# Mutating a minibinder against a nucleoside deaminase

Our target is the nucleoside deaminase from *Undibacter mobilis*.

Target sequence: MTPNELMQRAIDTARMGLGQAGHRPFAAVIARNGSVVCEAVSLSGSGNDPTAHAEILAVRDACDKLGTRDLSDCDLYATCEPCPLCVAAIWYARIRKTYYAATVDDCGKVGIHLDELIREVRLPIAKRRQPSEQLMRPQAQALFSDWASAQISSG

Starting binder: GLSEAEIEHFGSLLRTAVRYYARNLGLSREQRRRAWDAAMRELRRLRESNLAIVDRIARRQVRRVAAA

Predicted structure:
Amino acid sequence: MTPNELMQRAIDTARMGLGQAGHRPFAAVIARNGSVVCEAVSLSGSGNDPTAHAEILAVRDACDKLGTRDLSDCDLYATCEPCPLCVAAIWYARIRKTYYAATVDDCGKVGIHLDELIREVRLPIAKRRQPSEQLMRPQAQALFSDWASAQISSG
Amino acid sequence: GLSEAEIEHFGSLLRTAVRYYARNLGLSREQRRRAWDAAMRELRRLRESNLAIVDRIARRQVRRVAAA
Repeated sequence: MTPNELMQRAIDTARMGLGQAGHRPFAAVIARNGSVVCEAVSLSGSGNDPTAHAEILAVRDACDKLGTRDLSDCDLYATCEPCPLCVAAIWYARIRKTYYAATVDDCGKVGIHLDELIREVRLPIAKRRQPSEQLMRPQAQALFSDWASAQISSG
Repeated sequence: GLSEAEIEHFGSLLRTAVRYYARNLGLSREQRRRAWDAAMRELRRLRESNLAIVDRIARRQVRRVAAA
């Protein structure tokens, strides 16, 4: 399948949920060498898992199906530009290339607003609106040093 | 019933959903396989499907395996 055909599959999949309660128009397809490995729709609008984005589910399923944490021979096709949560998942999975259709602005026009999250992740932690507090830094530093030493010893 | 193309497409989405719900309940690989096999049998019996039906099948079959 071509990139356009794979994106059309993602769009068609998201369309299948129109009118259903909790449905959002978000789907993802992961492909390797033009063949579908897995696909998902967002489940974050139903149930108790706000992180169940289509890209998250697709990355998890592809890794499980292929028996690897490295998806560097795979491309991801998303109906919308990935949010910061999904960007991090794509990064950790080493996805070779991400294709997206709609933009963050397009989502905003239909009431799905990501601008505040995008601004938040770009701020230094001390300037964020979401409150945070640092605790026990020296004890955490010691843990990291011990971890680094253990890696060198064990090889 | 459903065409072979529809079974392939909805089956792909069903597999992802089954794995998601099974992972949330901490099911083993064998339990996940049993839930997926049961879910696919249910899907193949349908005359029509949509995403809500696929999601309900996934949740039902995962819960049945978890309760066994």

Nothing here is measured in a lab: structures and outcomes alike are computational predictions.

## H9R/R32K/A35L

This candidate ranks lower than the starting binder, which remains our working design. The binder's H9, on helix 1, rests against target R9 and M16 and hydrogen-bonds to target T13 and E39. An arginine here could be repelled by target R9. But the candidate has no reliable placement on the target, and with three mutations at once, that is only an inference.

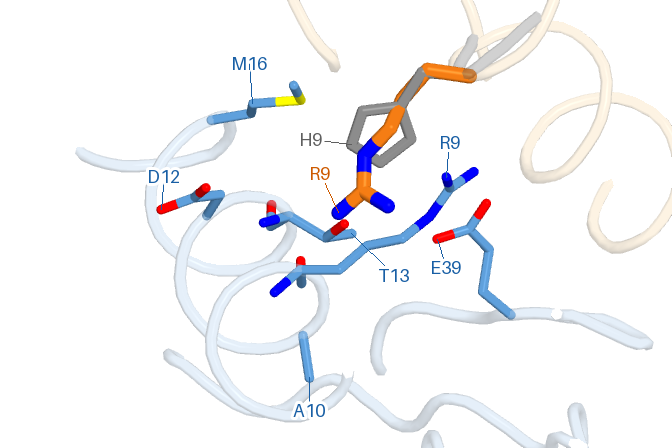
H9R, overlaid on the earlier pose, with the old side chain gray, the new one orange, and target residues including R9, T13, M16 and E39 blue. Here and below, any dashes link polar atoms that lie close in one sampled model; the text follows the consensus of the predictions, so the two can differ.

## E8K/L13Y/Y20W

These mutations are predicted to diminish binding. E8K reverses a charge that pairs with target R9. The other two enlarge side chains already in contact: L13 with target T13, E39 and A40, and Y20 with target L43, D49, A52 and L57. Repulsion and crowding are both plausible, though the new pose is uncertain.

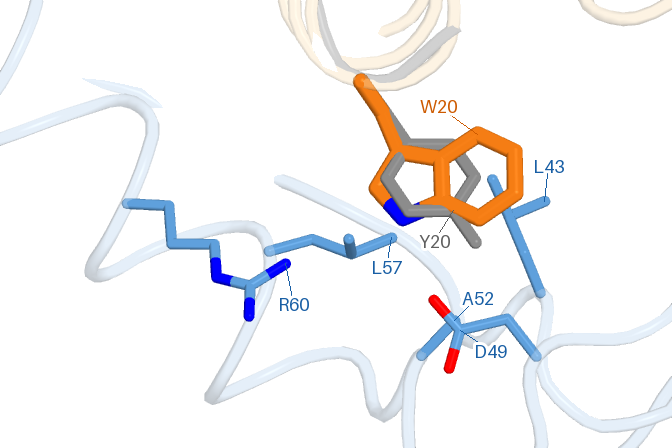
Y20W, overlaid on the earlier pose, beside target L43, D49, A52 and L57.

## L13M/Y20L/R29I

Here the modelled interaction gets weaker. Leucine stays hydrophobic, but it lacks Y20's ring and cannot supply its hydrogen bond to target D49. Methionine makes position 13 more flexible, while R29 has no persistent contact to lose. We have no dependable pose to tell us which matters.

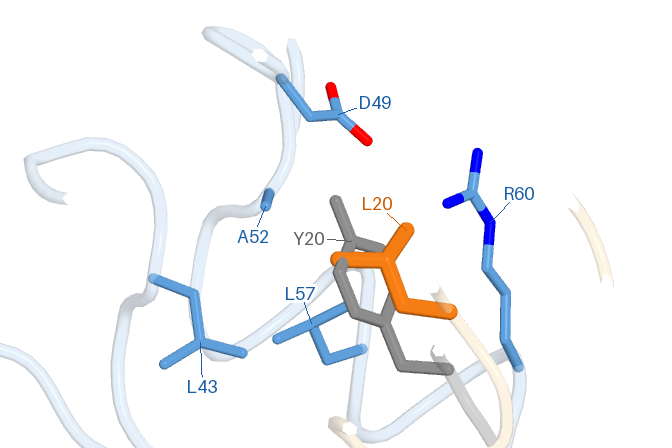
Y20L beside target L43, D49, A52 and L57.

## R19E/R32Q/L51Q

This combination is computed to be unfavorable. The binder's R19 forms salt bridges with target D61 and D64, and its R32 also pairs with D64. Removing both positive charges and adding a negative one probably suits that acidic patch poorly. L51Q also puts a polar group where helix 3 meets target M16, G17 and V41. The new contacts are unresolved.

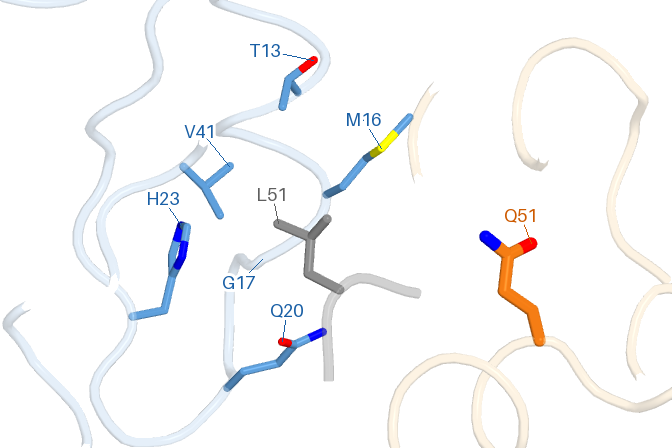
L51Q, overlaid on the earlier pose, near target M16, G17 and V41.

## S12Y/A17H/S49V

This candidate ranks far higher and becomes the working design. Where S12 reaches only target E39, Y12 lies across the target strand from V36 to E39 and hydrogen-bonds to the backbone of V36. A17 has no lasting contact, whereas H17 reaches target L43. Position 49, in a binder loop, stays out of contact.

Elsewhere, binder R15 gains a salt bridge to target D64, and a few contacts go, including binder T16's hydrogen bond to target D61. The likely lesson is that larger rings cover surface the small residues leave unused, although we cannot credit any one mutation.

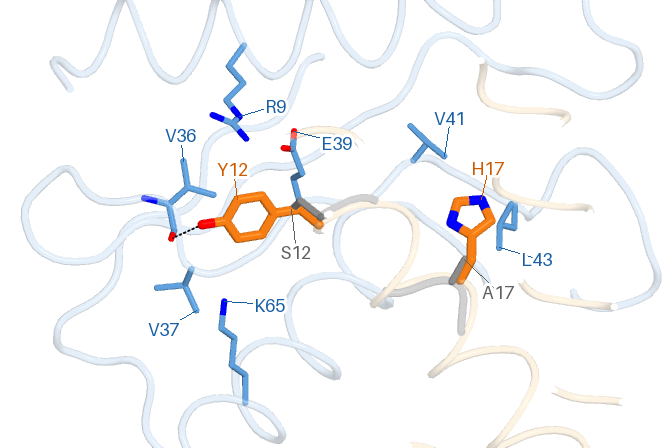
S12Y and A17H with target V36, V37, E39 and L43.

## H9K/R19L/Y20V

We expect a weaker binder from this set. K9 makes a salt bridge with target E39, but sits near the like charge of target R9 and loses histidine's contact with target M16. L19 gives up the salt bridge to target D64. Of tyrosine's partners, V20 keeps only target L57, suggesting that valine is too short for this site.

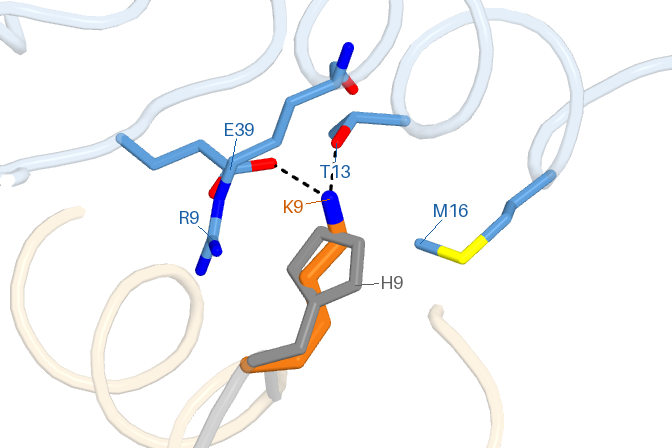
H9K among target R9, T13, M16 and E39.

## R23K/N24Q/R32W

Together these are predicted to boost binding, and we carry them forward. Position 23 has no stable contact before or after, Q24 just grazes target D49, and W32 trades a salt bridge with target D64 for a glancing touch. Those contacts do not explain the gain.

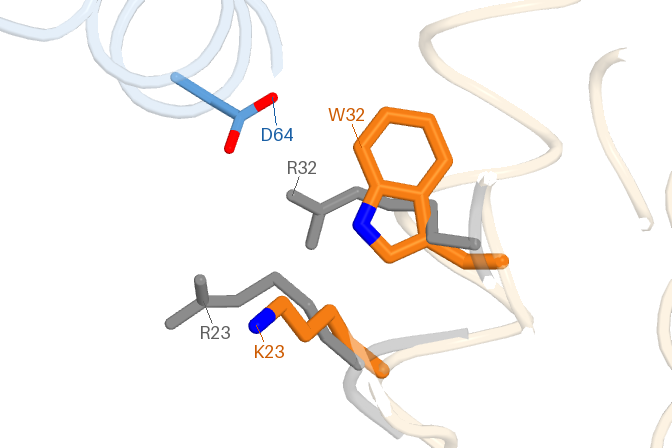
R32W and R23K, shown with target D64.

## Y12V/Y20M/R29W

The modelled interaction gets much weaker. Both tyrosines lose their rings and hydroxyls, which would remove the hydrogen bonds to target V36 and D49. In the current working design, R29 pairs with target D64, and tryptophan cannot replace that charge. Any of these losses could contribute, and no clear pose emerges.

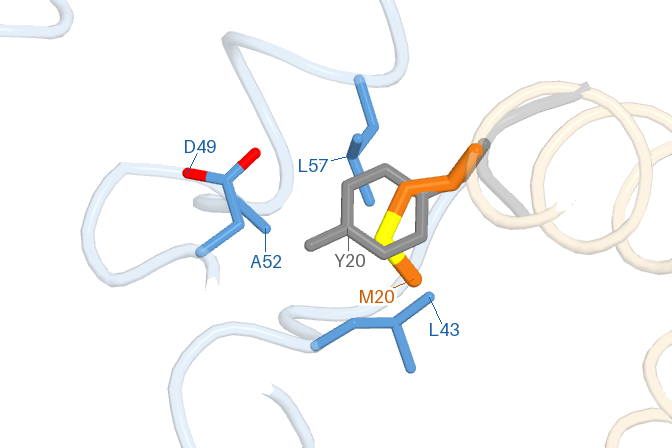
Y20M beside target L43, D49, A52 and L57.

## R15K/Y20W/Y21Q

This trio ranks far lower. R15 bridges target D61 and D64, while Y21 only brushes target L43. Notice that lysine keeps the charge and tryptophan keeps an aromatic ring, yet the binder can no longer be placed reliably. Shape and hydrogen-bond geometry may matter beyond chemical class.

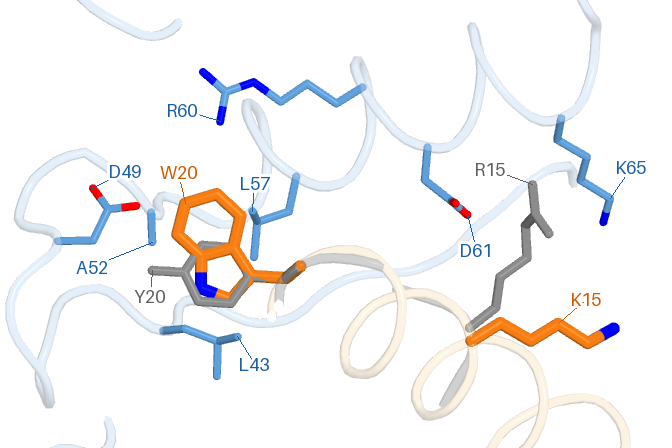
Y20W and R15K, overlaid on the earlier pose, with target L43, D49, L57, D61 and K65.

## R19H/Y21F/L51R

These changes are computed to be strongly unfavorable. R19 lies along target R60, D61 and D64, which the shorter histidine may struggle to reach. L51R brings a charge to the hydrophobic target residues M16 and V41. Both explanations are tentative, because the candidate's position is uncertain.

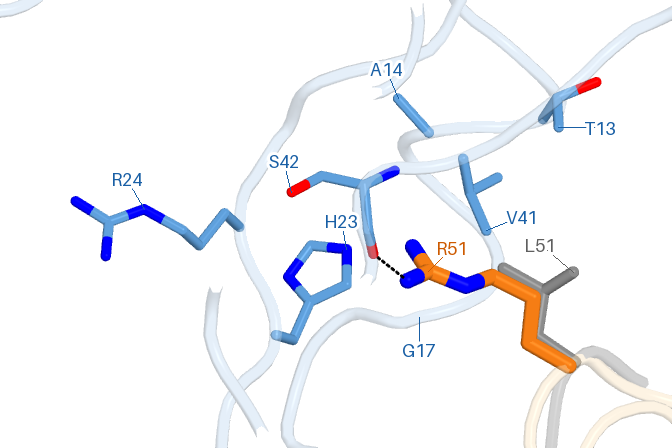
L51R near target T13, G17, H23, R24 and V41.

## Y12F/R15E/Y20L

This candidate is expected to be a much weaker binder. F12 still covers the target strand but loses the backbone hydrogen bond. E15 pairs with target K65, at the price of arginine's salt bridges and a negative charge beside target D61. L20 retains target L43 and L57 but loses D49 and A52. Much of the packing survives, which suggests that the polar interactions matter too.

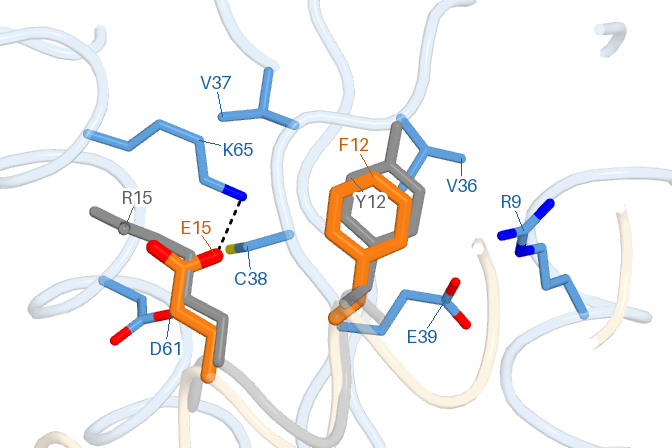
Y12F and R15E with target V36 to E39, D61 and K65.

## L13Y/L51N/A52H

Predicted binding diminishes sharply. Tyrosine may be too bulky for L13's place against target T13, E39 and A40, and asparagine is a polar substitute for L51 against target M16 and V41. The binder's A52 only skims target Q20 beforehand. We cannot say where the new side chains settle.

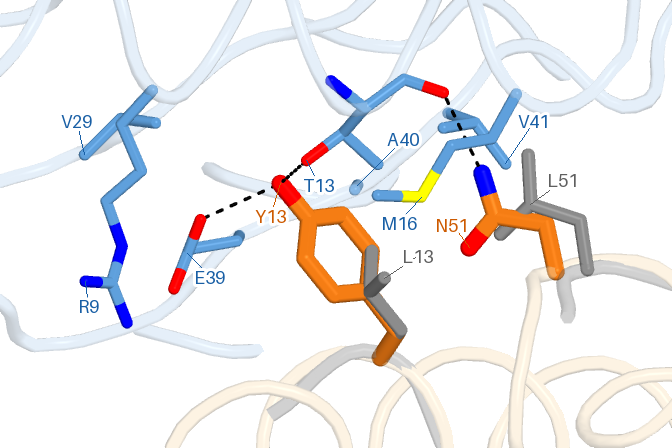
L13Y and L51N with target T13, M16, E39, A40 and V41.

## Y20E/L51P/R59E

The result ranks far below the working design. Y20E would put a carboxylate near target D49, replacing a hydrogen bond with likely repulsion. Proline removes the leucine at 51 and may distort helix 3, while R59 has no regular target partner. No trustworthy pose is available to check this reasoning.

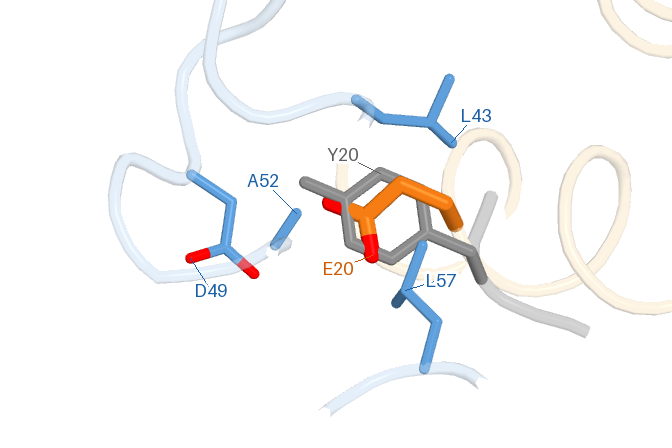
Y20E beside target L43, D49, A52 and L57.

## L13W/H17I/R59Y

This set is predicted to diminish binding greatly. H17I removes the ring that meets target L43, and L13W brings a very large one toward target T13, E39 and A40. The pose is unresolved, but candidates with methionine, tyrosine and tryptophan at 13 all lose ground, hinting that leucine's particular shape fits here.

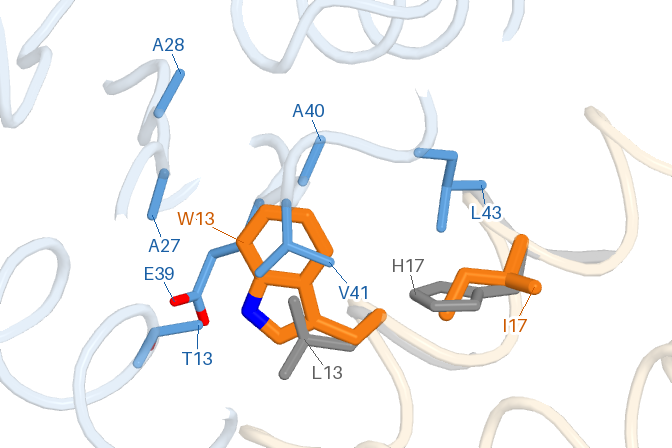
L13W and H17I, overlaid on the earlier pose, with target T13, E39, A40 and L43.

## Y12L/R15Q/T16H

With these mutations, the modelled interaction becomes far weaker. T16 hydrogen-bonds to the backbone of target E39 and tucks against target A40 and D61, where histidine may not fit. Y12's hydrogen bond and R15's charge go too, and without a credible pose the cause stays open.

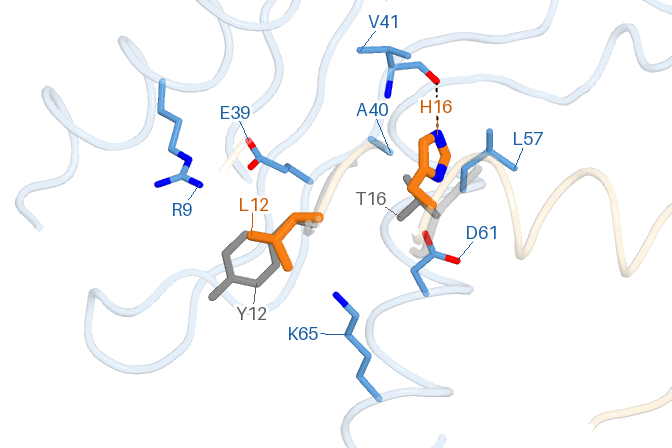
Y12L and T16H with target E39, A40, L57 and D61.

## L25K/R33E/W36L

This candidate is expected to be a stronger binder and becomes the working design. None of these positions, on helices 1 and 2, touches the target consistently before or after, and Y12 even loses its packing against target E39. An effect on the binder's own fold is conceivable, but the contacts leave the improvement unexplained.

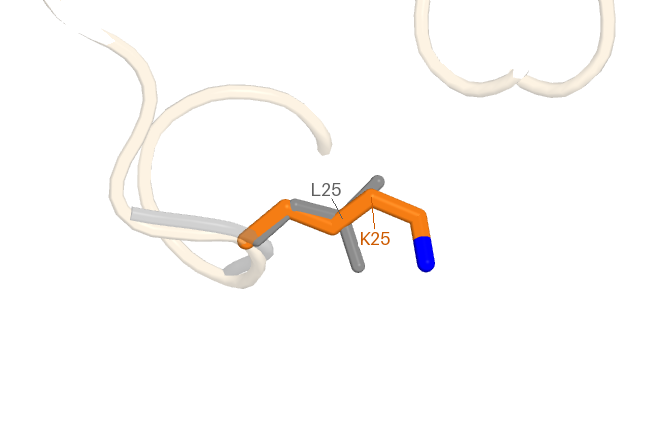
L25K, with no target residue close enough to draw.

## H9K/R15Y/T16R

The combination is computed to be highly unfavorable. K9 again risks repulsion from target R9, Y15 cannot form salt bridges with target D61 and D64, and arginine may overfill T16's place beside the target strand. The binder's placement is too uncertain to confirm any of this.

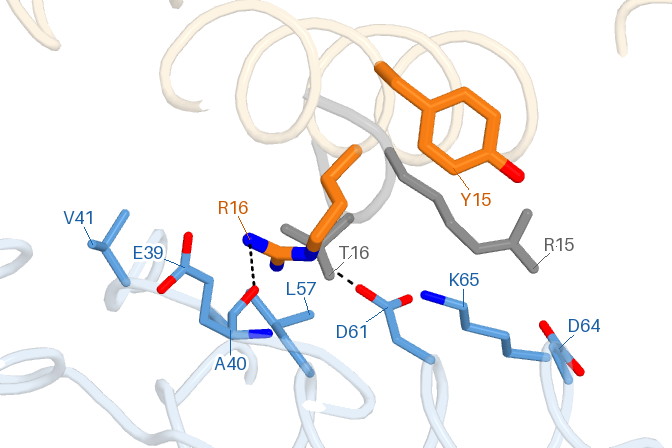
T16R and R15Y with target E39, A40, D61, D64 and K65.

## What this target wants from a binder

The best design combines S12Y/A17H/S49V, R23K/N24Q/R32W and L25K/R33E/W36L. It ranks far higher than the start, and its interface is predicted with confidence.

Final sequence: GLSEAEIEHFGYLLRTHVRYYAKQKGLSREQWERALDAAMRELRRLREVNLAIVDRIARRQVRRVAAA

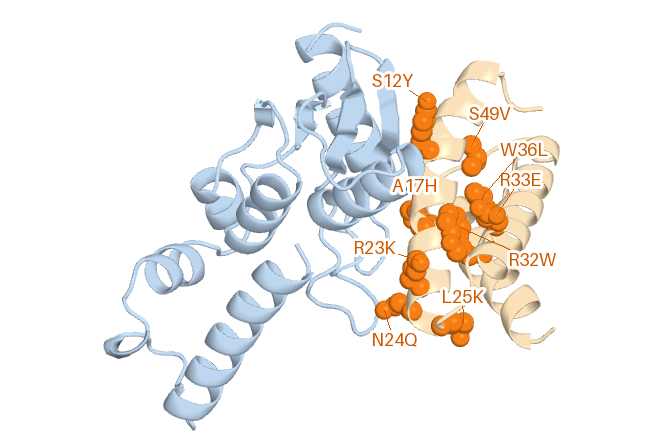
The whole final complex, with the target pale blue, the binder pale orange, and side chains that differ from the start as orange spheres.

Mutations always come in threes here, so preferences at single positions are inferences. The predictions favor an interface carried by binder helix 1, with tyrosines that both pack and hydrogen-bond: Y12 on the target strand at V36 to C38, and Y20 among target L43, D49, A52 and L57. Between them, they favor compact L13 and T16 against target E39 and A40. Histidine suits position 9, by target T13 and E39, and position 17, by target L43.

They also favor arginines at 15, 19 and 29 facing the target's acidic D61/D64 patch. Hydrophobic L51 covers target M16 and V41, joined on M16 by binder F10, which is never varied.

The predictions argue against acidic residues facing target D49, D61 or D64, lysine or arginine next to target R9, extra bulk at binder positions 13 and 16, and polar residues or proline at 51. Even conservative-looking replacements for Y12, R15 or Y20 appear only in candidates that rank lower.